User: How does a nanobody grip a surface where greasy aromatic and aliphatic side chains lie among acidic ones? The target is an ester cyclase from Streptomyces albus.

Target: MNDRRFSDLDESVQDELTYNDKVLTRQEYADMIAADIKAVPDLRFDAHLLLTDDDIVACRLWFDCTPTGTLFGQTPTGRRISFGEHVFYRFRAGRIAQVWSLIDRDAVATQLTG

Starting nanobody: QVQLQESGGGLVQAGGSLRLSCAAAGRTNIILAIGWFRQAPGKEREFVGTMLWGSGKTYYADSVKGRFIISRDNAKNTVYLQMNSLKPEDTAVYYCAALGLFALAGGVYDYWGQGTQVTVSS

Computed backbone of the complex, before any changes:
């Protein structure tokens, strides 16, 4: 479902979390994600790999989109792109407390210019 | 899309037990966790507990710890909420929800069932 309700993050995300070792409030985290999603209104994604161990979920996500706004510092060119993300979530008390995200930014840049 | 359907609600005496079911269908490979929530008339929706989809790790609200147990049947893509030692305060509409993957490292409870009524009489 691409219809985002960021007010529902109270139920899934701690009031403060770490994102790539930087402390963010829930609102800062929501704002970051909303800005990225706005750049790619046709975004489709799938989980190519999803693994879990105790309080950690690890995934490899695959995305397909045609950006209409700046994405990861890259100006849109009208070209359709695909790229991966590797992400780890750690939960605390039933909510996301830590996120480590690595997006293949080189693939994005290459596909938008080539 | 993930579709969720709750069942198993009803009327039960205080001190009794009831088991709710949450059947998941559709794109279940994007589910990170299944959560249980409840809402009593005139109150805000309250977290009850959650289970991480793969590992089965569970978390509970303090108000239900030791009384409620979340379990899963992988063959049926179904999560259960076993509610024991029920109190009148547990009376509510119970919802299951799926914490699904969404774009770019986010996760939210985007998928909700329609709810099932649990009424605990004194």

Advisor: It has to cover the nonpolar patches while leaving the charges with water or a partner. The structures here are computed, and each swap's effect is inferred from a modelled interface rather than measured. Numbering runs sequentially along each chain, not by an antibody scheme. Each mutant is built on and compared with the incumbent, the best design so far.

User: Binder L52, in CDR2, rests against target D55 and F91. Does L52F weaken the interaction?

Advisor: Yes, it is predicted to weaken it. The mutant has no reliable pose, so its contacts cannot explain why.

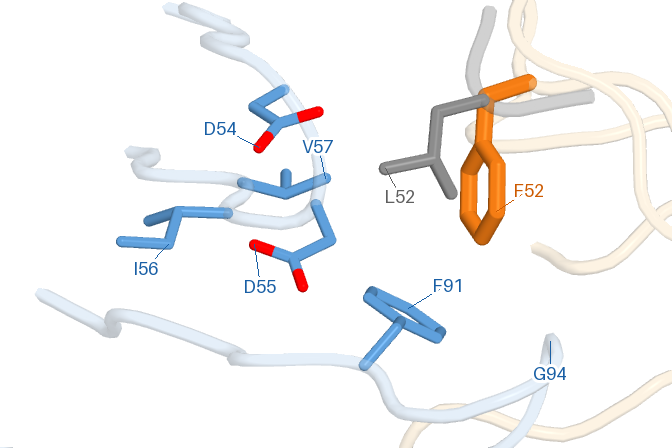
L52F near target D55 and F91, with the old side chain gray, the new one orange and target residues blue. The close-ups each come from a single predicted structure, whose polar contacts are dashed; the text follows the consensus of the predictions, so the two can differ.

User: Binder D110, in CDR3, forms a salt bridge with target R4. Is D110R a gain-of-affinity swap?

Advisor: Yes, predicted affinity improves, and this mutant becomes the incumbent. The arginine only grazes target D8, and binder R45 loses its bridge to target E11. The contacts explain little, though a positive charge may suit this acidic stretch.

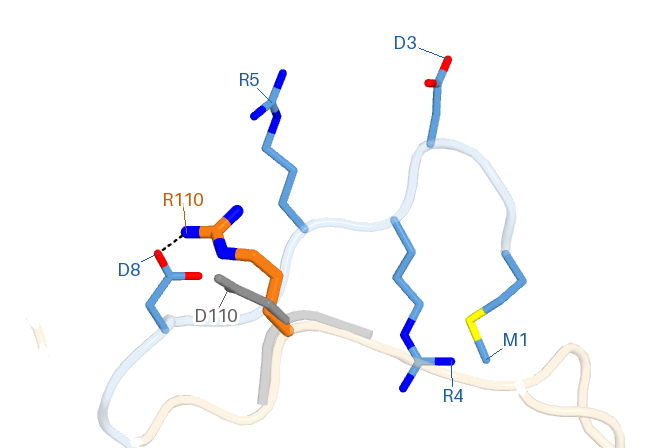
D110R near target R4 and D8.

User: Binder G54, in CDR2, just brushes target T52. Could G54R boost binding?

Advisor: No, predicted binding falls. Arginine lies against target L50 and T52 and hydrogen bonds to the L50 backbone, but neighboring binder S55 stops packing against target D54. The loop may need glycine's small size or flexibility.

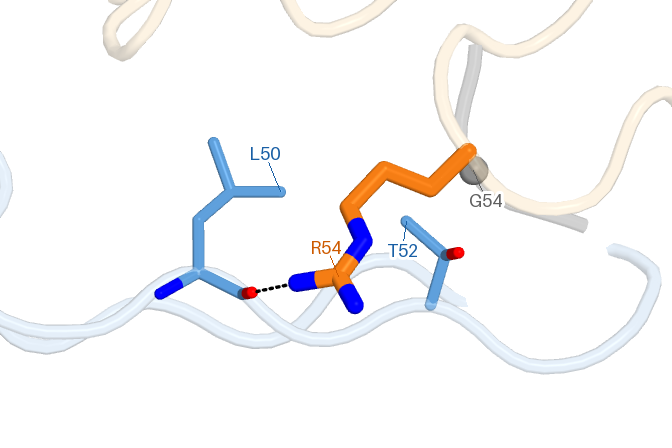
G54R beside target L50 and T52.

User: Binder Y59, in CDR2, covers target F91, A93 and G94. Give me a call on Y59R: keep, cut, or indifferent?

Advisor: Cut; modelled binding worsens. Arginine bridges to target E11 and hydrogen bonds to the A93 backbone, but leaves F91 and G94 and approaches the positive R95. Losing the ring's coverage probably outweighs the polar gains.

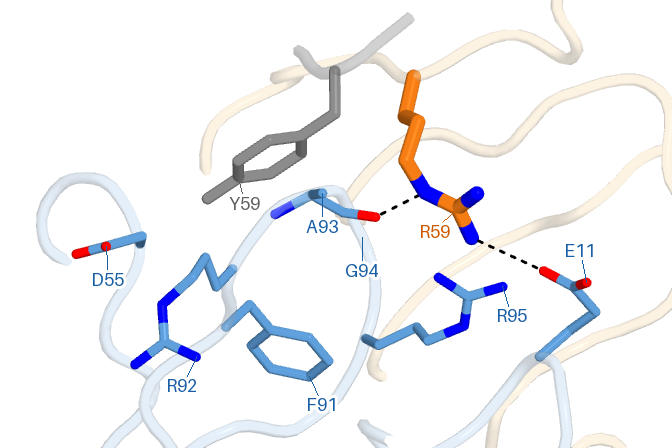
Y59R amid target E11, F91, A93 and R95.

User: Back to binder L52, against target D55 and F91. Does L52R weaken the interaction?

Advisor: Yes, the computed interaction is weaker. Arginine keeps both contacts, adding a salt bridge to target D55 and a hydrogen bond to the D54 backbone. However, binder L32, T50 and S55 each lose a contact, suggesting that the longer side chain unsettles its neighbors.

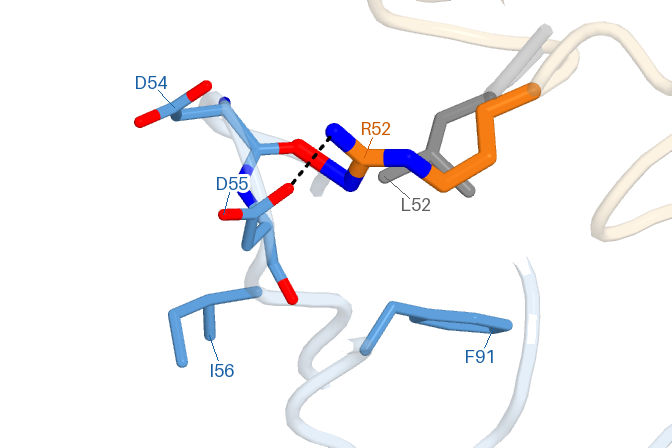
L52R near target D54, D55 and F91.

User: Is L52Y, at that same contact with target D55 and F91, a gain-of-affinity swap?

Advisor: No, predicted affinity drops sharply. Tyrosine touches the same residues, but binder T50 and Y59 both lose target G94. Taken with phenylalanine and arginine, this suggests little room for anything larger than leucine.

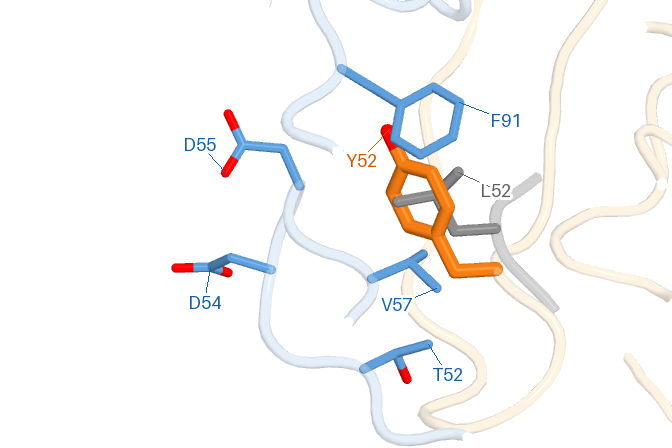
L52Y beside target D55 and F91.

User: Could G54S boost binding, with a small side chain where the binder's glycine skims target T52?

Advisor: No, binding is expected to decline. Serine settles against target T52, and binder S55 again loses its packing on target D54. Even a small addition seems to disturb the loop.

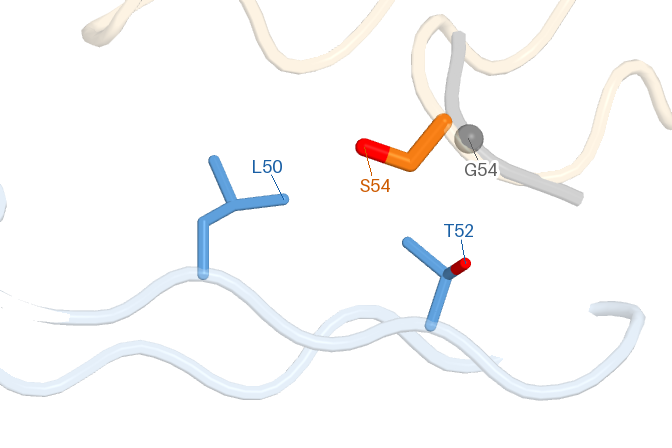
G54S near target L50 and T52.

User: Binder L99, in CDR3, touches target S12 and F91 in the incumbent. What is the call on L99W?

Advisor: Cut; modelled binding is much worse. Tryptophan reaches target Y89, F91 and I96 but leaves S12, while binder V108 loses target D8. The bulky ring may shift how CDR3 sits.

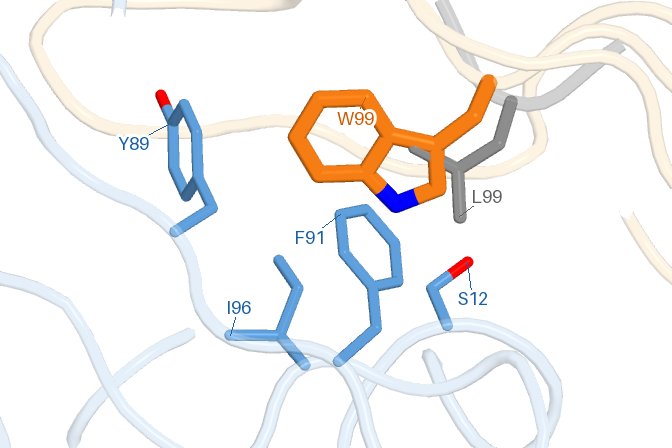
L99W among target S12, Y89, F91 and I96.

User: Does G54N, replacing the binder glycine next to target T52, weaken the interaction?

Advisor: Yes, the prediction is a weaker interaction. Asparagine meets target L50 and T52, while binder L32 loses L50. Binder S55 keeps its packing this time, so that contact cannot be the whole explanation at this position.

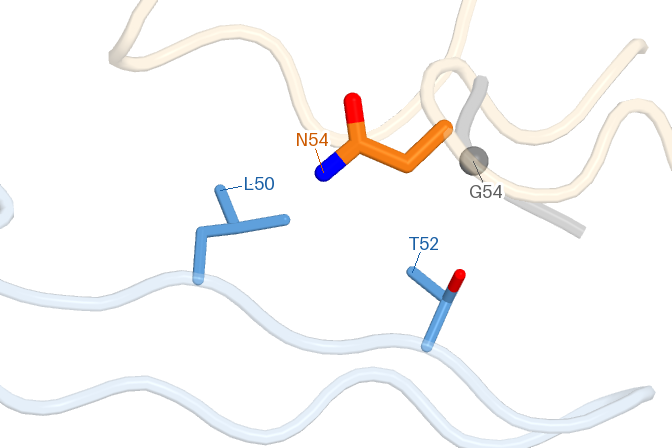
G54N beside target L50 and T52.

User: Is L99F a gain-of-affinity swap for the binder leucine touching target S12 and F91?

Advisor: No, computed affinity is far lower. Phenylalanine contacts target F91 and I96, but as with tryptophan, target S12 is left behind and binder V108 loses target D8. Shape seems to matter more here than added hydrophobic area.

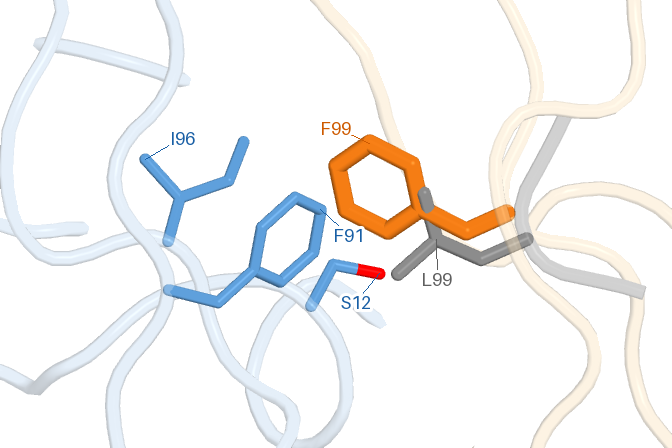
L99F near target S12, F91 and I96.

User: Could Y59S boost binding where the binder's tyrosine spans target F91, A93 and G94?

Advisor: No, it is predicted to reduce binding. Serine reaches only target A93, and binder L99 also loses target F91. Both replacements for this tyrosine give up F91 and G94, which points to the ring's value.

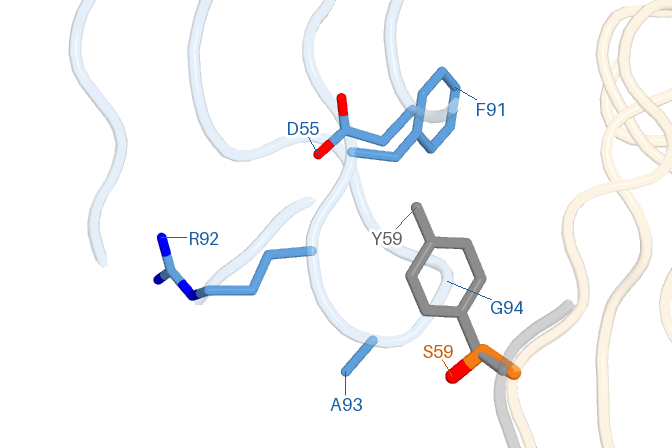
Y59S near target F91, A93 and G94.

User: Keep, cut, or indifferent on G54V, at the binder's light contact with target T52?

Advisor: Cut; expected binding worsens. Valine sits against target L50 and T52, while binder L32 and S55 lose packing. Charged, polar and nonpolar replacements all fare worse, so glycine's lack of a side chain is probably what suits this spot.

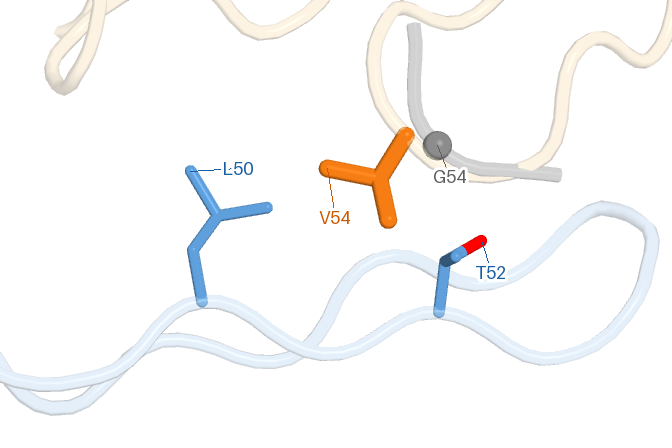
G54V beside target L50 and T52.

User: Binder S55, in CDR2, lies against target D53 and D54. Its backbone hydrogen bonds to target T52, and its side chain to the D54 backbone. Does S55N weaken the interaction?

Advisor: No, the modelled interaction tightens, and S55N joins D110R in the incumbent. Asparagine keeps the bond to the target D54 backbone and packs against T52, which binder L52 now touches too. Binder R45 regains its bridge to target E11. A slightly longer polar group may fit this edge better, though the gain could lie elsewhere.

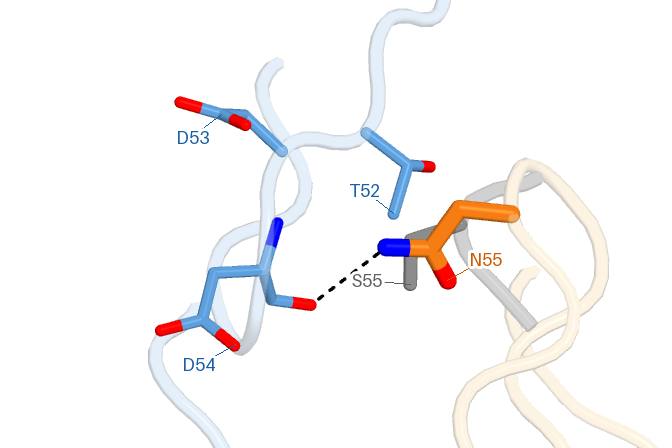
S55N beside target T52, D53 and D54.

User: Binder G107, in CDR3, makes only glancing contact with target L9, S12, V13, Y29, Y89 and I96. Is G107F a gain-of-affinity swap?

Advisor: Yes, predicted affinity rises, and the incumbent takes this swap too. The ring nestles against target L50, C59, L61 and Y89, while binder L32 shifts from L50 to V57 and F91. Phenylalanine probably fills a hydrophobic hollow that glycine leaves open.

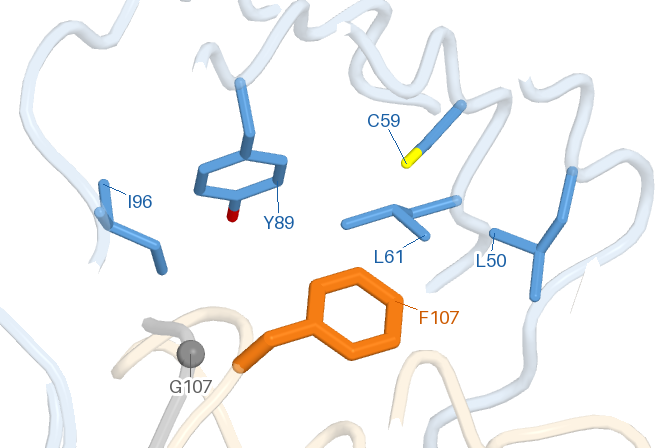
G107F among target L50, C59, L61 and Y89.

User: Binder L104, in CDR3, now contacts target D36, V40, L43 and F63. Could L104Y boost binding?

Advisor: No, computed binding decreases. Tyrosine keeps target D36 and F63 but trades V40 and L43 for F72 and I103, and binder F107 loses target L50. The larger side chain may nudge the loop out of place.

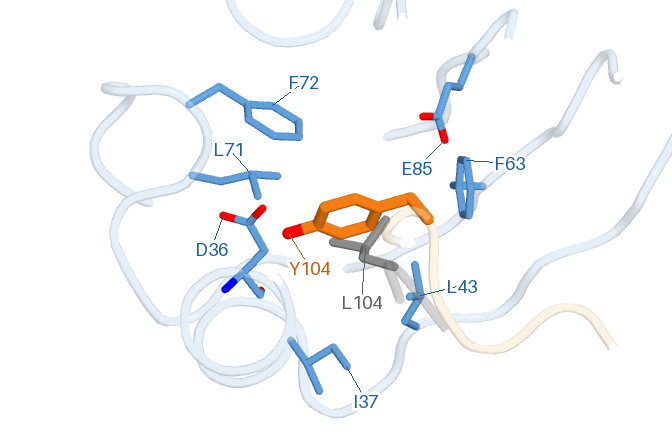
L104Y near target D36, L43, F63 and F72.

User: Binder L101, in CDR3, lies across target F45, D46, A47 and L61. Your call on L101P?

Advisor: Cut; predicted binding is far poorer. Proline retains only target F45, and binder F107 loses target L50. It lacks leucine's reach, and its constrained backbone may also distort the loop.

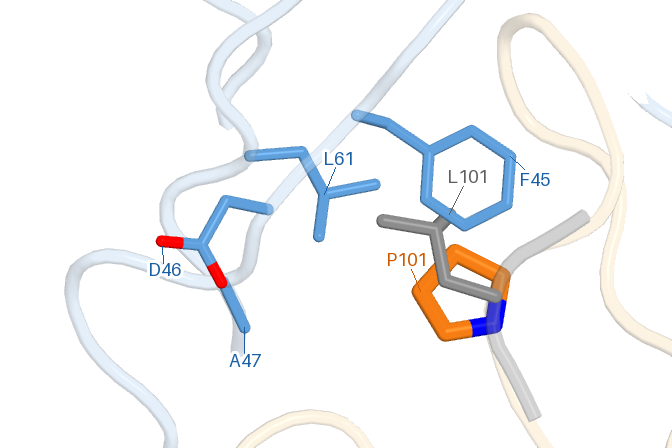
L101P near target F45, D46, A47 and L61.

User: Binder A103, in CDR3, touches target F45. Does A103P weaken the interaction?

Advisor: Yes, the model weakens it greatly. Proline adds target L43 and F63, but binder L32 and Y59 lose target F91, and binder N29 loses its hydrogen bond to the target A47 backbone. Stiffening the loop may shift the whole binder.

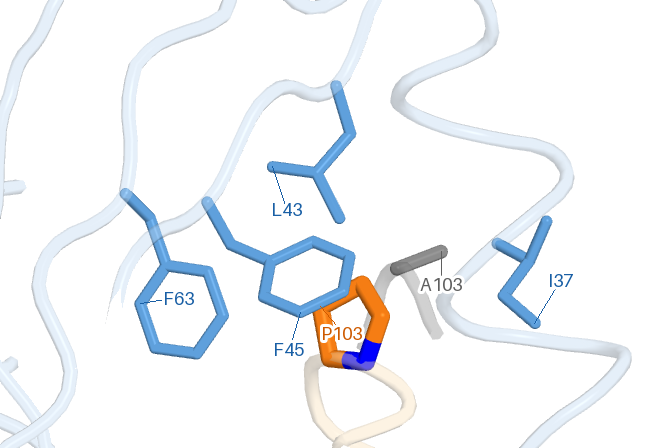
A103P beside target L43, F45 and F63.

User: Which design comes out best overall?

Advisor: The incumbent carrying D110R, S55N and G107F. Its predicted binding is far better than the starting nanobody's, and its modelled interface is confident.

Final nanobody: QVQLQESGGGLVQAGGSLRLSCAAAGRTNIILAIGWFRQAPGKEREFVGTMLWGNGKTYYADSVKGRFIISRDNAKNTVYLQMNSLKPEDTAVYYCAALGLFALAGFVYRYWGQGTQVTVSS

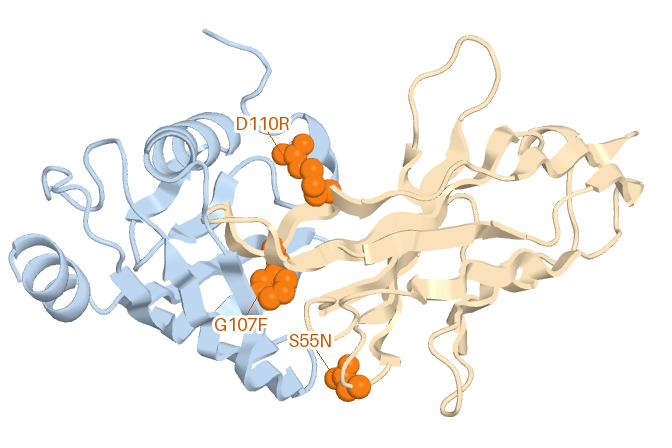
The final complex, with the target pale blue, the binder pale orange and side chains that differ from the start as orange spheres.

User: So what does this target want from a binder?

Advisor: The predictions favor a hydrophobic CDR3 with bulk in the appropriate place. Binder F107 supplies a ring against target L50, C59, L61 and Y89. Leucines suit binder position 99 against target S12 and F91, position 101 against F45 and L61, and position 104 against V40, L43 and F63, with alanine at binder position 103.

In CDR2, they favor leucine at 52 and tyrosine at 59 to cover target F91, glycine at 54, and asparagine at 55 to hydrogen bond with the target's backbone. Around the rim, positive side chains meet acids: binder R110 pairs with target D8 in the final model, R45 with E11, K57 with D54, and R27 with D46, although only position 110 is tested among these.

They disfavor aromatic replacements for binder L52, L99 and L104, every side chain tried at 54, loss of the ring at 59, and proline at 101 or 103. A new salt bridge or extra packing is no guarantee of better predicted binding, especially when neighboring contacts are lost.